# A nanobody against the strands and loops of SoxY

A tyrosine sits on one strand of SoxY, offering a binder both an aromatic ring to lean against and a hydroxyl for hydrogen bonding. The protein is a sulfur carrier in thiosulfate oxidation, here from an unclassified Bradyrhizobium, and the binder is a 126-residue nanobody.

The target sequence: MDLVKQLTGKTPTASDRLHLVMPRSFPNGYTVPLTLAIDSPMTEADHVRHVSVLAPRNPLIEVATFHFLPQRSEPRVSTRIRLAEPQYVLAMAEMNDGTLLMTETWVEVATNGCK

The starting nanobody: QVQLQESGGGLVQAGGSLTLSCAVSGLISKINAMGWFRQAPGKEREFVAAIRLEFGLLYYTDSVKGRFTISRDNAKNTVFLQMNSLKPEDTAVYYCAALTGRYGSRVRNRDEYDYWGQGTQVTVSS

Predicted starting complex, target first:
Amino acid sequence: MDLVKQLTGKTPTASDRLHLVMPRSFPNGYTVPLTLAIDSPMTEADHVRHVSVLAPRNPLIEVATFHFLPQRSEPRVSTRIRLAEPQYVLAMAEMNDGTLLMTETWVEVATNGCK
Amino acid sequence: QVQLQESGGGLVQAGGSLTLSCAVSGLISKINAMGWFRQAPGKEREFVAAIRLEFGLLYYTDSVKGRFTISRDNAKNTVFLQMNSLKPEDTAVYYCAALTGRYGSRVRNRDEYDYWGQGTQVTVSS
Repeated sequence: MDLVKQLTGKTPTASDRLHLVMPRSFPNGYTVPLTLAIDSPMTEADHVRHVSVLAPRNPLIEVATFHFLPQRSEPRVSTRIRLAEPQYVLAMAEMNDGTLLMTETWVEVATNGCK
Repeated sequence: QVQLQESGGGLVQAGGSLTLSCAVSGLISKINAMGWFRQAPGKEREFVAAIRLEFGLLYYTDSVKGRFTISRDNAKNTVFLQMNSLKPEDTAVYYCAALTGRYGSRVRNRDEYDYWGQGTQVTVSS
């Protein structure tokens, strides 16, 4: 499925500038840790505008969107998200010049949330 | 299983172009990623490009970025590698590979791929 092409109309090339860090495995899907980081100086000339997190196996695919301001925001987020089942999670960052950075990671979670 | 058949290799002058094709058959629904690897004489098989089918995300080794494009034709179960601006150091046997059944696998790592084609020779002359 070409979800990224459908949403953005752009070539979905993986980028080393966008870092999506999540545990490989987590005992339940309720509050799975997520850290995002973008390699950017956060100047007017080079900054991230926003990052969206997608979980295609969740009832609501767009899990979160984070917005950043140059010279005011750190290009980093730590939070927790819900994952309904084991899946690849996608992060998409839009840079100030319209460049789209993308990365994905697999997260194993228990489907019933039990310990 | 999965069967892979490459085609499109050949002899080309430096700066030229070739398109490699990989016909995919068998248990296609089990494929999580498709990759292209290459092996020059006396060297290990190395990663060139891959597509992770979940999101259609494309991966390239640094030396081919901007010159090579991996793509896929969903209707014909075919994966392509468009190779432009070819250099003599691109000379190698090129292999198509399929990654099945192992979520969380690293698409750049050849040991993660379960099925391999027989290879097609690409020779780039000066």

Numbering runs sequentially along each chain, not by an antibody scheme. The structures are computed, and each verdict on binding is a prediction from a modeled interface, not a measurement.

That tyrosine is the target's Tyr88. In the starting model it meets Arg52, Glu54 and Phe55 of the nanobody's CDR2, plus Tyr103 and Gly104 of CDR3. Further along CDR2, residues 57 to 59 lie by the target's Pro12 to Ala14 loop and Met102 to Glu104 strand. Each step changes the best design so far, called the template, and is compared with it.

## Between the target's loop and strand

What happens when the binder's Leu57 changes to Ile? The variant scores far below the template. Leucine rests against the target's Pro12, Ala14, Met102, Thr103 and Glu104, while the isoleucine variant cannot be placed reliably. The two are equally large and similarly greasy, so shape is the likely issue: isoleucine branches right beside the backbone.

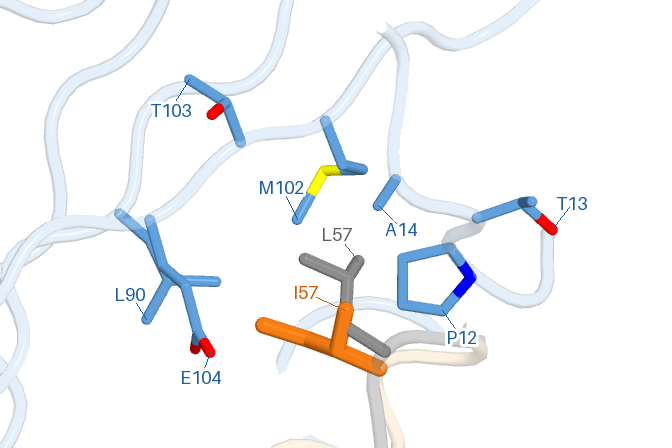
Leu57 to Ile near the target's Pro12, Ala14 and Met102, with the old side chain gray, the new one orange and target residues blue. In every panel, a dashed line is a polar contact in that particular model; the discussion ignores those that don't recur across predictions.

How does the binder fare with Leu57 to Tyr and Leu58 to Ala together? The predicted effect is strongly negative, and no dependable pose emerges. In the template, Leu58 forms backbone-to-backbone hydrogen bonds with the target's Pro12 and Ala14. Alanine could in principle keep those, which makes the bulky ring at 57 a suspect, but this step cannot separate the two changes.

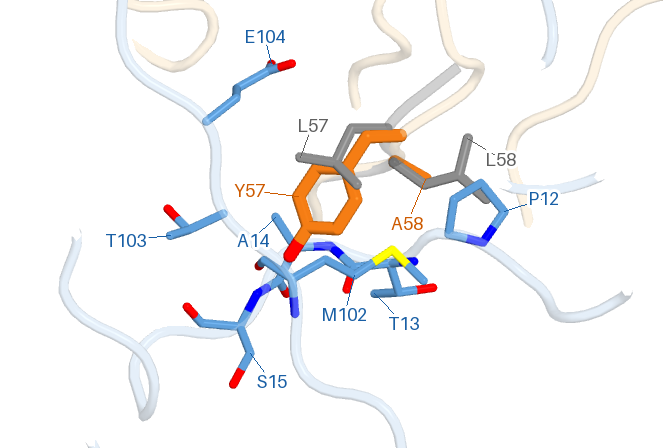
Leu57 to Tyr and Leu58 to Ala, laid onto the earlier pose beside the target's Pro12, Ala14 and Met102.

And Leu57 to Met, paired with Thr100 to Ile in CDR3? The pair is predicted to improve binding, and both changes enter the template. Methionine keeps leucine's partners and adds the target's Thr13, while the binder's Leu58 settles against target Thr11 and Thr13. Binder Arg52 loses its close packing with target Glu104. A flexible, unbranched side chain plausibly fits this space well. Position 100 has no lasting target contact before or after, though its contribution is never tested alone.

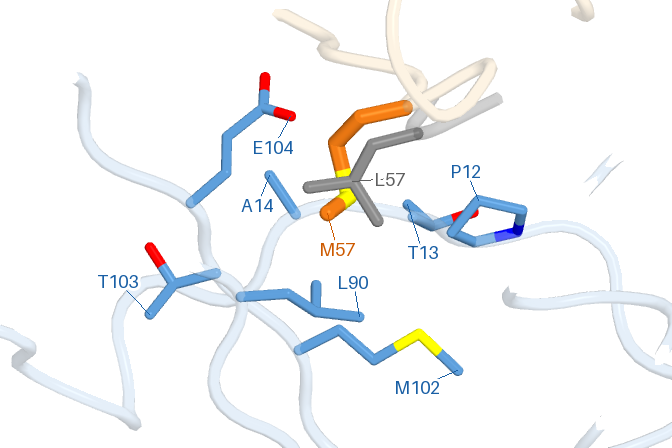
Leu57 to Met among the target's Pro12, Thr13, Ala14 and Met102 to Glu104.

## Around the target's Tyr88

What does Glu54 to Tyr do in CDR2? It is predicted to impair binding severely. Glutamate lies against the target's Tyr88 and forms a salt bridge with the target's Arg57. Tyrosine has no charge to offer, and the model finds no convincing placement, so this template may depend on that bridge.

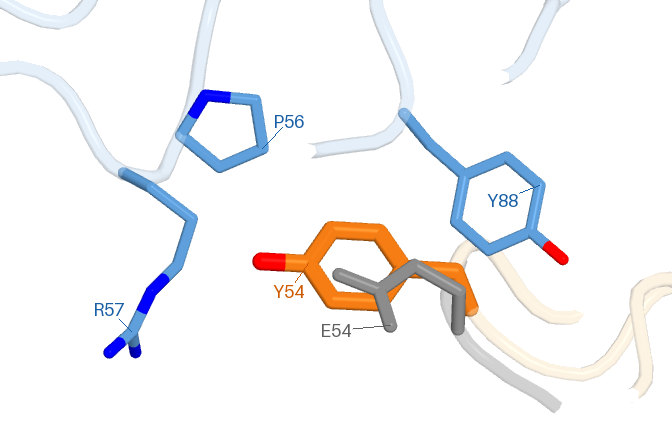
Glu54 to Tyr beside the target's Pro56, Arg57 and Tyr88.

Does Ser105 to Thr in CDR3 make a difference? The change is predicted to be neutral, and the template keeps serine. Serine only grazes the target's Tyr88, and threonine brushes both Tyr88 and Arg24. At the rim of the interface, an extra methyl group seems to matter little.

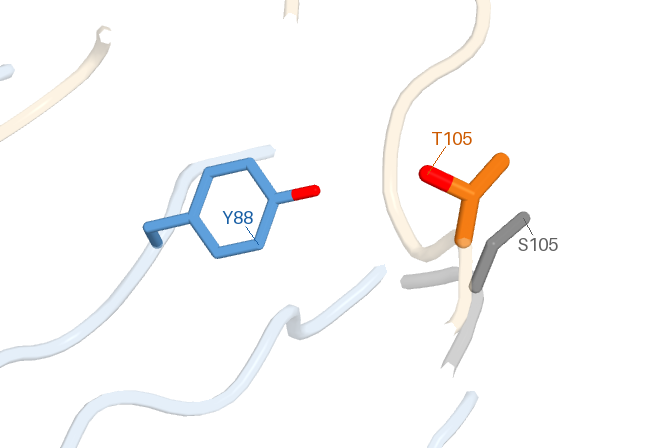
Ser105 to Thr next to the target's Tyr88.

What if Glu54 to Tyr comes with Asp114 to Asn in CDR3? This variant ranks much worse than the template and has no trustworthy pose. The binder's Asp114 makes no persistent contact with the target, and removing its charge does not make up for the change at 54, which again takes away the bridge to target Arg57.

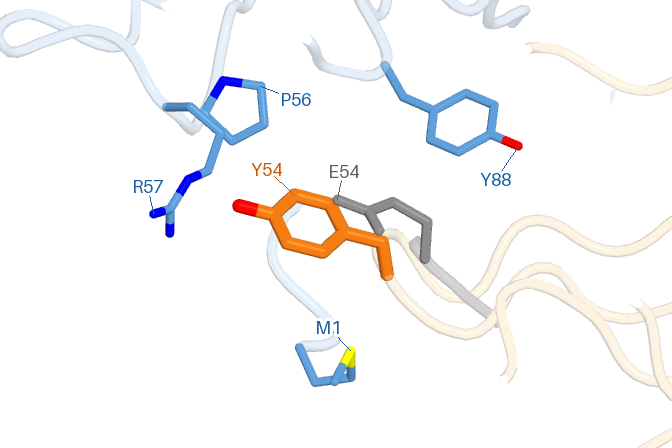
Glu54 to Tyr with the target's Met1, Pro56, Arg57 and Tyr88.

How about Tyr103 to Arg in CDR3? The predicted effect is positive, and arginine joins the template. Tyrosine lies against the target's Tyr88 and Trp106, with a backbone hydrogen bond to target Arg24. Arginine keeps only Trp106, and the salt bridge between binder Glu54 and target Arg57 also disappears. Arginine can pair favorably with a tryptophan ring, but the contacts, mostly losses, do not explain the gain.

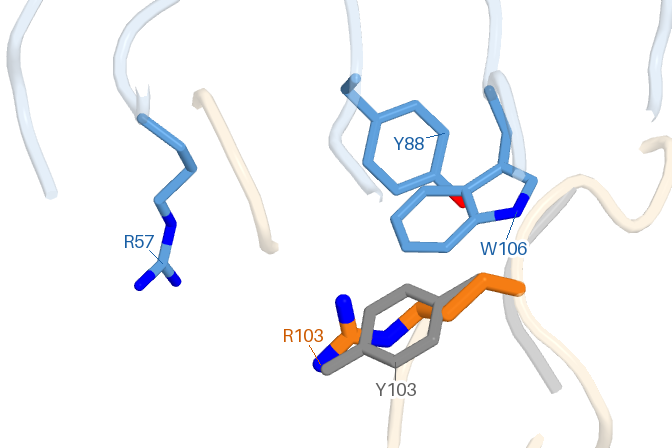
Tyr103 to Arg near the target's Arg57, Tyr88 and Trp106.

## Along CDR2

What follows from the binder's Met57 to Asn? The change is predicted to be highly deleterious. Methionine spans the target's Pro12 to Ala14 loop and the strand around Met102, whereas the asparagine variant gives no reliable pose. A short, polar amide is probably a poor filler for this largely nonpolar space.

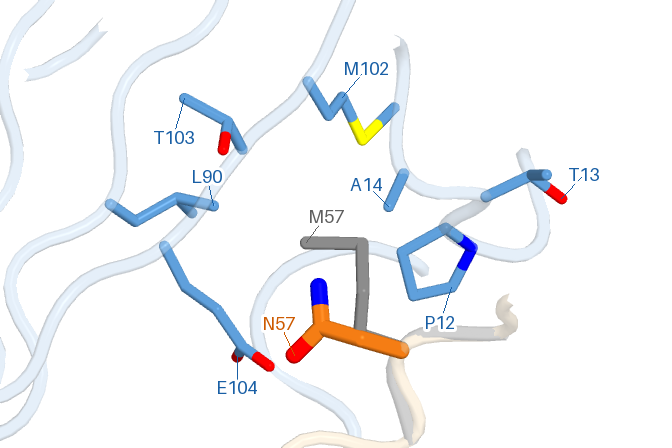
Met57 to Asn, laid onto the earlier pose between the target's Pro12 to Ala14 and Met102 to Glu104.

Nearby in the binder, what about Tyr59 to Ile? It scores well below the template, and its placement is uncertain. Tyrosine touches the target's Ala14 and Glu104 and hydrogen bonds to the latter. Isoleucine has neither the reach nor a polar group, and either loss could matter.

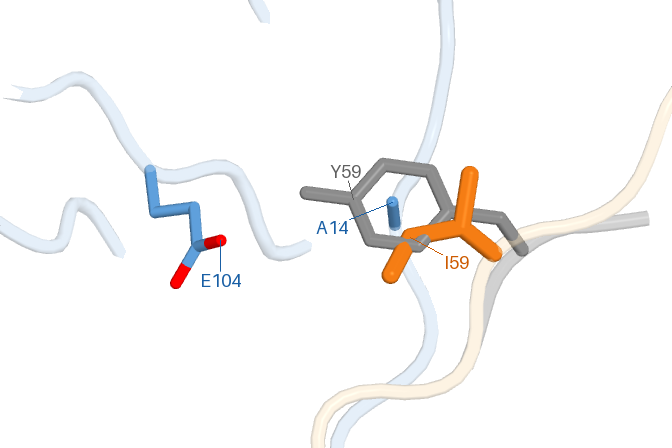
Tyr59 to Ile by the target's Ala14 and Glu104.

Where do the binder's Phe55 to Ile and Met57 to Arg lead together? They are predicted to impair binding sharply, leaving no credible pose. Phenylalanine covers the target's Pro56, Tyr88, Leu90 and Glu104, and isoleucine offers less surface. Arginine would put a charge where methionine meets target Pro12 and Met102. This step alone cannot assign the blame.

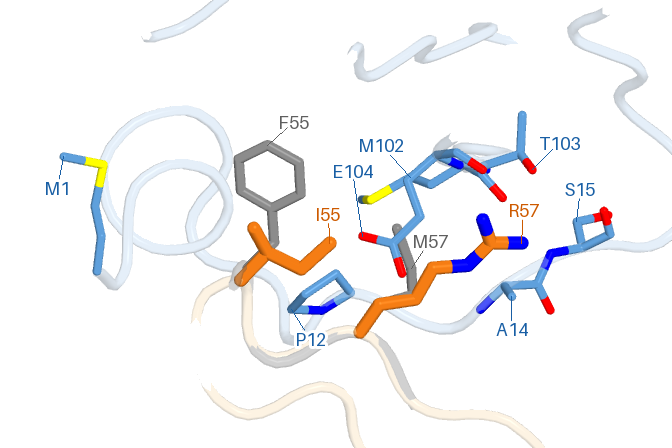
Met57 to Arg and Phe55 to Ile, laid onto the earlier pose near the target's Met1, Pro12, Met102 and Glu104.

## The patch at the target's Pro56 and Tyr88

What comes of Phe55 to Tyr along with Arg103 to Tyr in the binder? The design ranks far worse. Tyr55 keeps only the target's Tyr88, letting go of Pro56, Leu90 and Glu104. Tyr103 recovers its earlier contacts, binder Glu54 again bridges to target Arg57, and binder Arg52 rests against target Glu104. The binder's Lys65, however, loses a salt bridge to target Asp16. Undoing a favorable change at 103 probably costs something, and the hydroxyl at 55 may add to that.

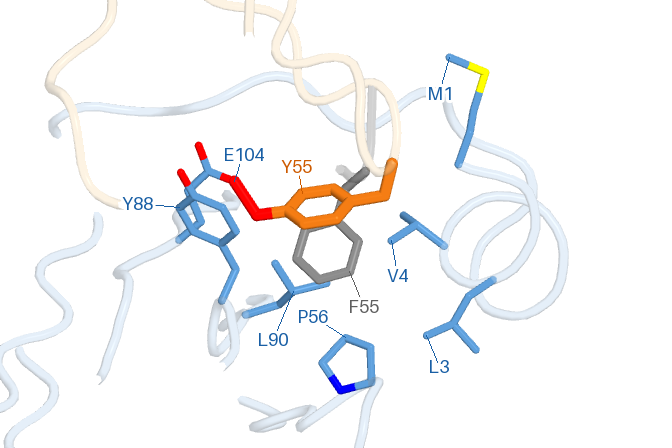
Phe55 to Tyr among the target's Leu3, Pro56, Tyr88, Leu90 and Glu104.

What does Phe55 to Ile do by itself? It ranks about level with the template, which keeps phenylalanine. Isoleucine holds the target's Tyr88 and Glu104 but gives up Pro56 and Leu90. Elsewhere, binder Arg52 and Arg102 gain contact with target Glu104 and Arg24 respectively, while binder Leu58 leaves target Thr13. A smaller nonpolar residue is evidently tolerated, which points to the binder's Arg57 as the likely trouble in the earlier pair.

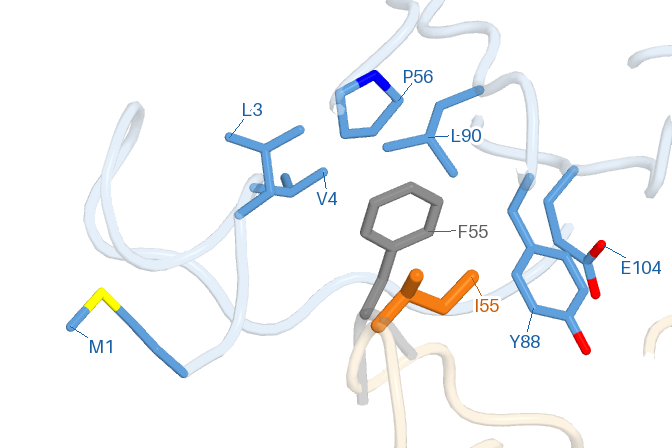
Phe55 to Ile with the target's Pro56, Tyr88, Leu90 and Glu104.

How does Glu54 to Tyr fare on the present template? It is predicted to be beneficial and is carried forward. By now the glutamate merely leans on the target's Tyr88. Tyrosine keeps that contact, adds target Met1 and Pro56, and forms a backbone-to-backbone hydrogen bond with Met1.

The only difference from the first attempt at this change is the binder's Arg103. With the salt bridge to target Arg57 already gone, the glutamate presumably has little left to lose, and a ring can use the space.

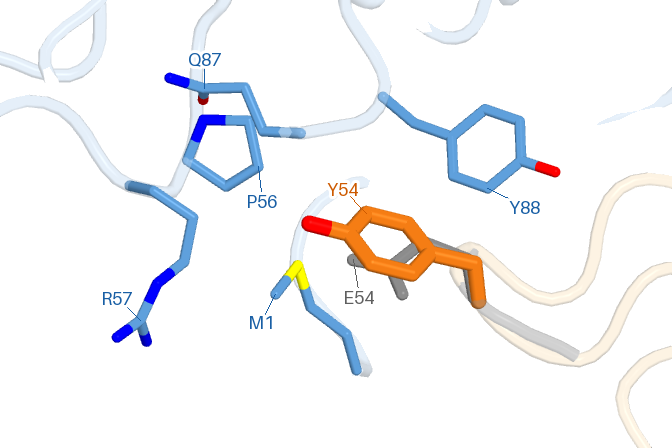
Glu54 to Tyr beside the target's Met1, Pro56, Arg57 and Tyr88.

## The face bearing the target's Tyr88 and Glu104

What is the effect of the binder's Arg52 to Leu? The variant falls far below the template in predicted binding. Arginine lies against the target's Tyr88, hydrogen bonds to it and forms a salt bridge with target Glu104. Leucine touches both but can make neither polar interaction, and the binder's Gly104 also loses its backbone hydrogen bonds to target Arg24 and Tyr88. Nonpolar contact alone seems insufficient here.

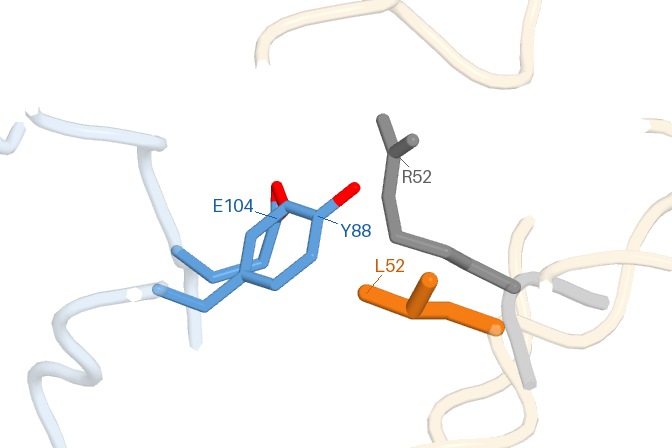
Arg52 to Leu by the target's Tyr88 and Glu104.

What about Tyr59 to Trp together with Gly104 to Tyr in the binder? The predicted effect is heavily negative. Tryptophan touches the target's Ala14 and Glu104 but lacks tyrosine's hydrogen bond. Tyr104 lies against target Arg24 and Trp106, without glycine's backbone bonds to Arg24 and Tyr88, and binder Arg103 loses Trp106. New contacts appear, including a salt bridge from binder Arg72 to target Asp2, but do not compensate. Both positions trade hydrogen bonds for bulk, so either could be responsible.

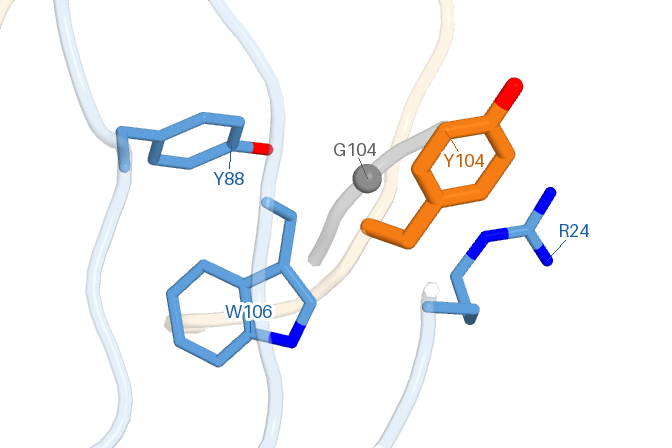
Gly104 to Tyr near the target's Arg24, Tyr88 and Trp106.

And the binder's Phe55 to Tyr on its own? It ranks much worse than the template. The ring still meets the target's Met1, Pro56, Tyr88 and Leu90 but loses Glu104. Binder Tyr54 swaps target Pro56 for Trp106, and binder Gly104 loses its hydrogen bond to target Arg24. Since isoleucine is tolerated at 55, a plausible reading is that the added hydroxyl suits this nonpolar patch poorly and unsettles its neighbors.

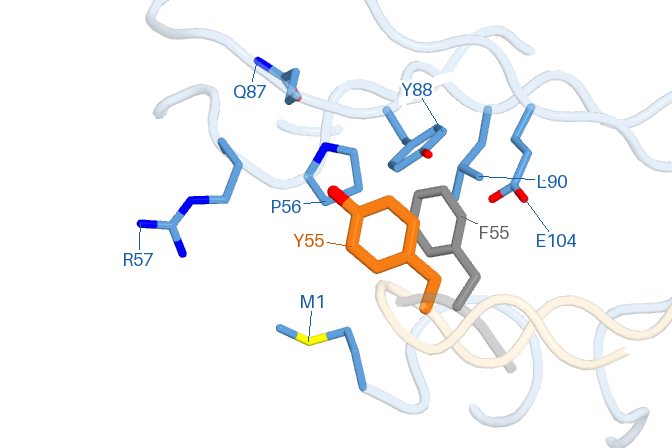
Phe55 to Tyr among the target's Met1, Pro56, Tyr88, Leu90 and Glu104.

## What SoxY wants from a binder

The best design carries Glu54 to Tyr, Leu57 to Met, Thr100 to Ile and Tyr103 to Arg. It scores far above the starting nanobody, and its interface is modeled with confidence.

Its sequence: QVQLQESGGGLVQAGGSLTLSCAVSGLISKINAMGWFRQAPGKEREFVAAIRLYFGMLYYTDSVKGRFTISRDNAKNTVFLQMNSLKPEDTAVYYCAALIGRRGSRVRNRDEYDYWGQGTQVTVSS

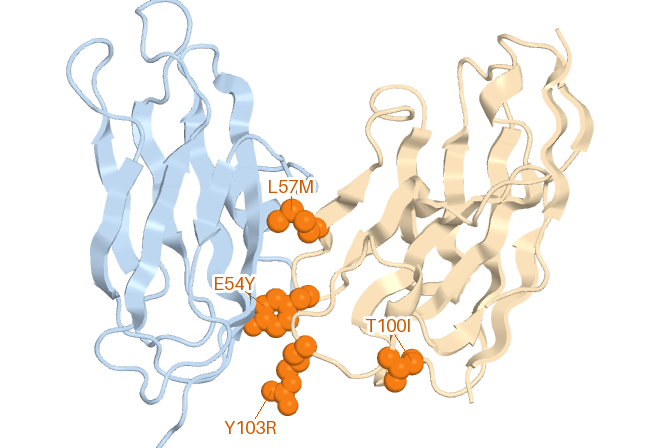
The whole final complex, with the target pale blue, the binder pale orange and side chains that differ from the start as orange spheres.

The predictions favor an interface carried mainly by CDR2. At binder position 52 they favor arginine, which links the target's Tyr88 and Glu104. Binder Tyr59 supplies another hydrogen bond to that glutamate, and the backbone of binder Leu58 pairs with the target's Pro12 to Ala14 loop. Binder position 57 does best with a flexible nonpolar side chain such as methionine, with leucine workable. Position 55 suits phenylalanine or isoleucine.

In CDR3, the models favor Arg103 against the target's Trp106 and retain Gly104, whose backbone bonds to target Arg24 and Tyr88. Tyrosine at binder position 54 is favored only alongside Arg103. With Tyr103, glutamate is preferred there.

The predictions argue against early branching, a polar amide and probably a charge or a large ring at binder position 57. They also disfavor a hydroxyl on the ring at 55, and trading the polar contacts of 52 or 59 for nonpolar surface.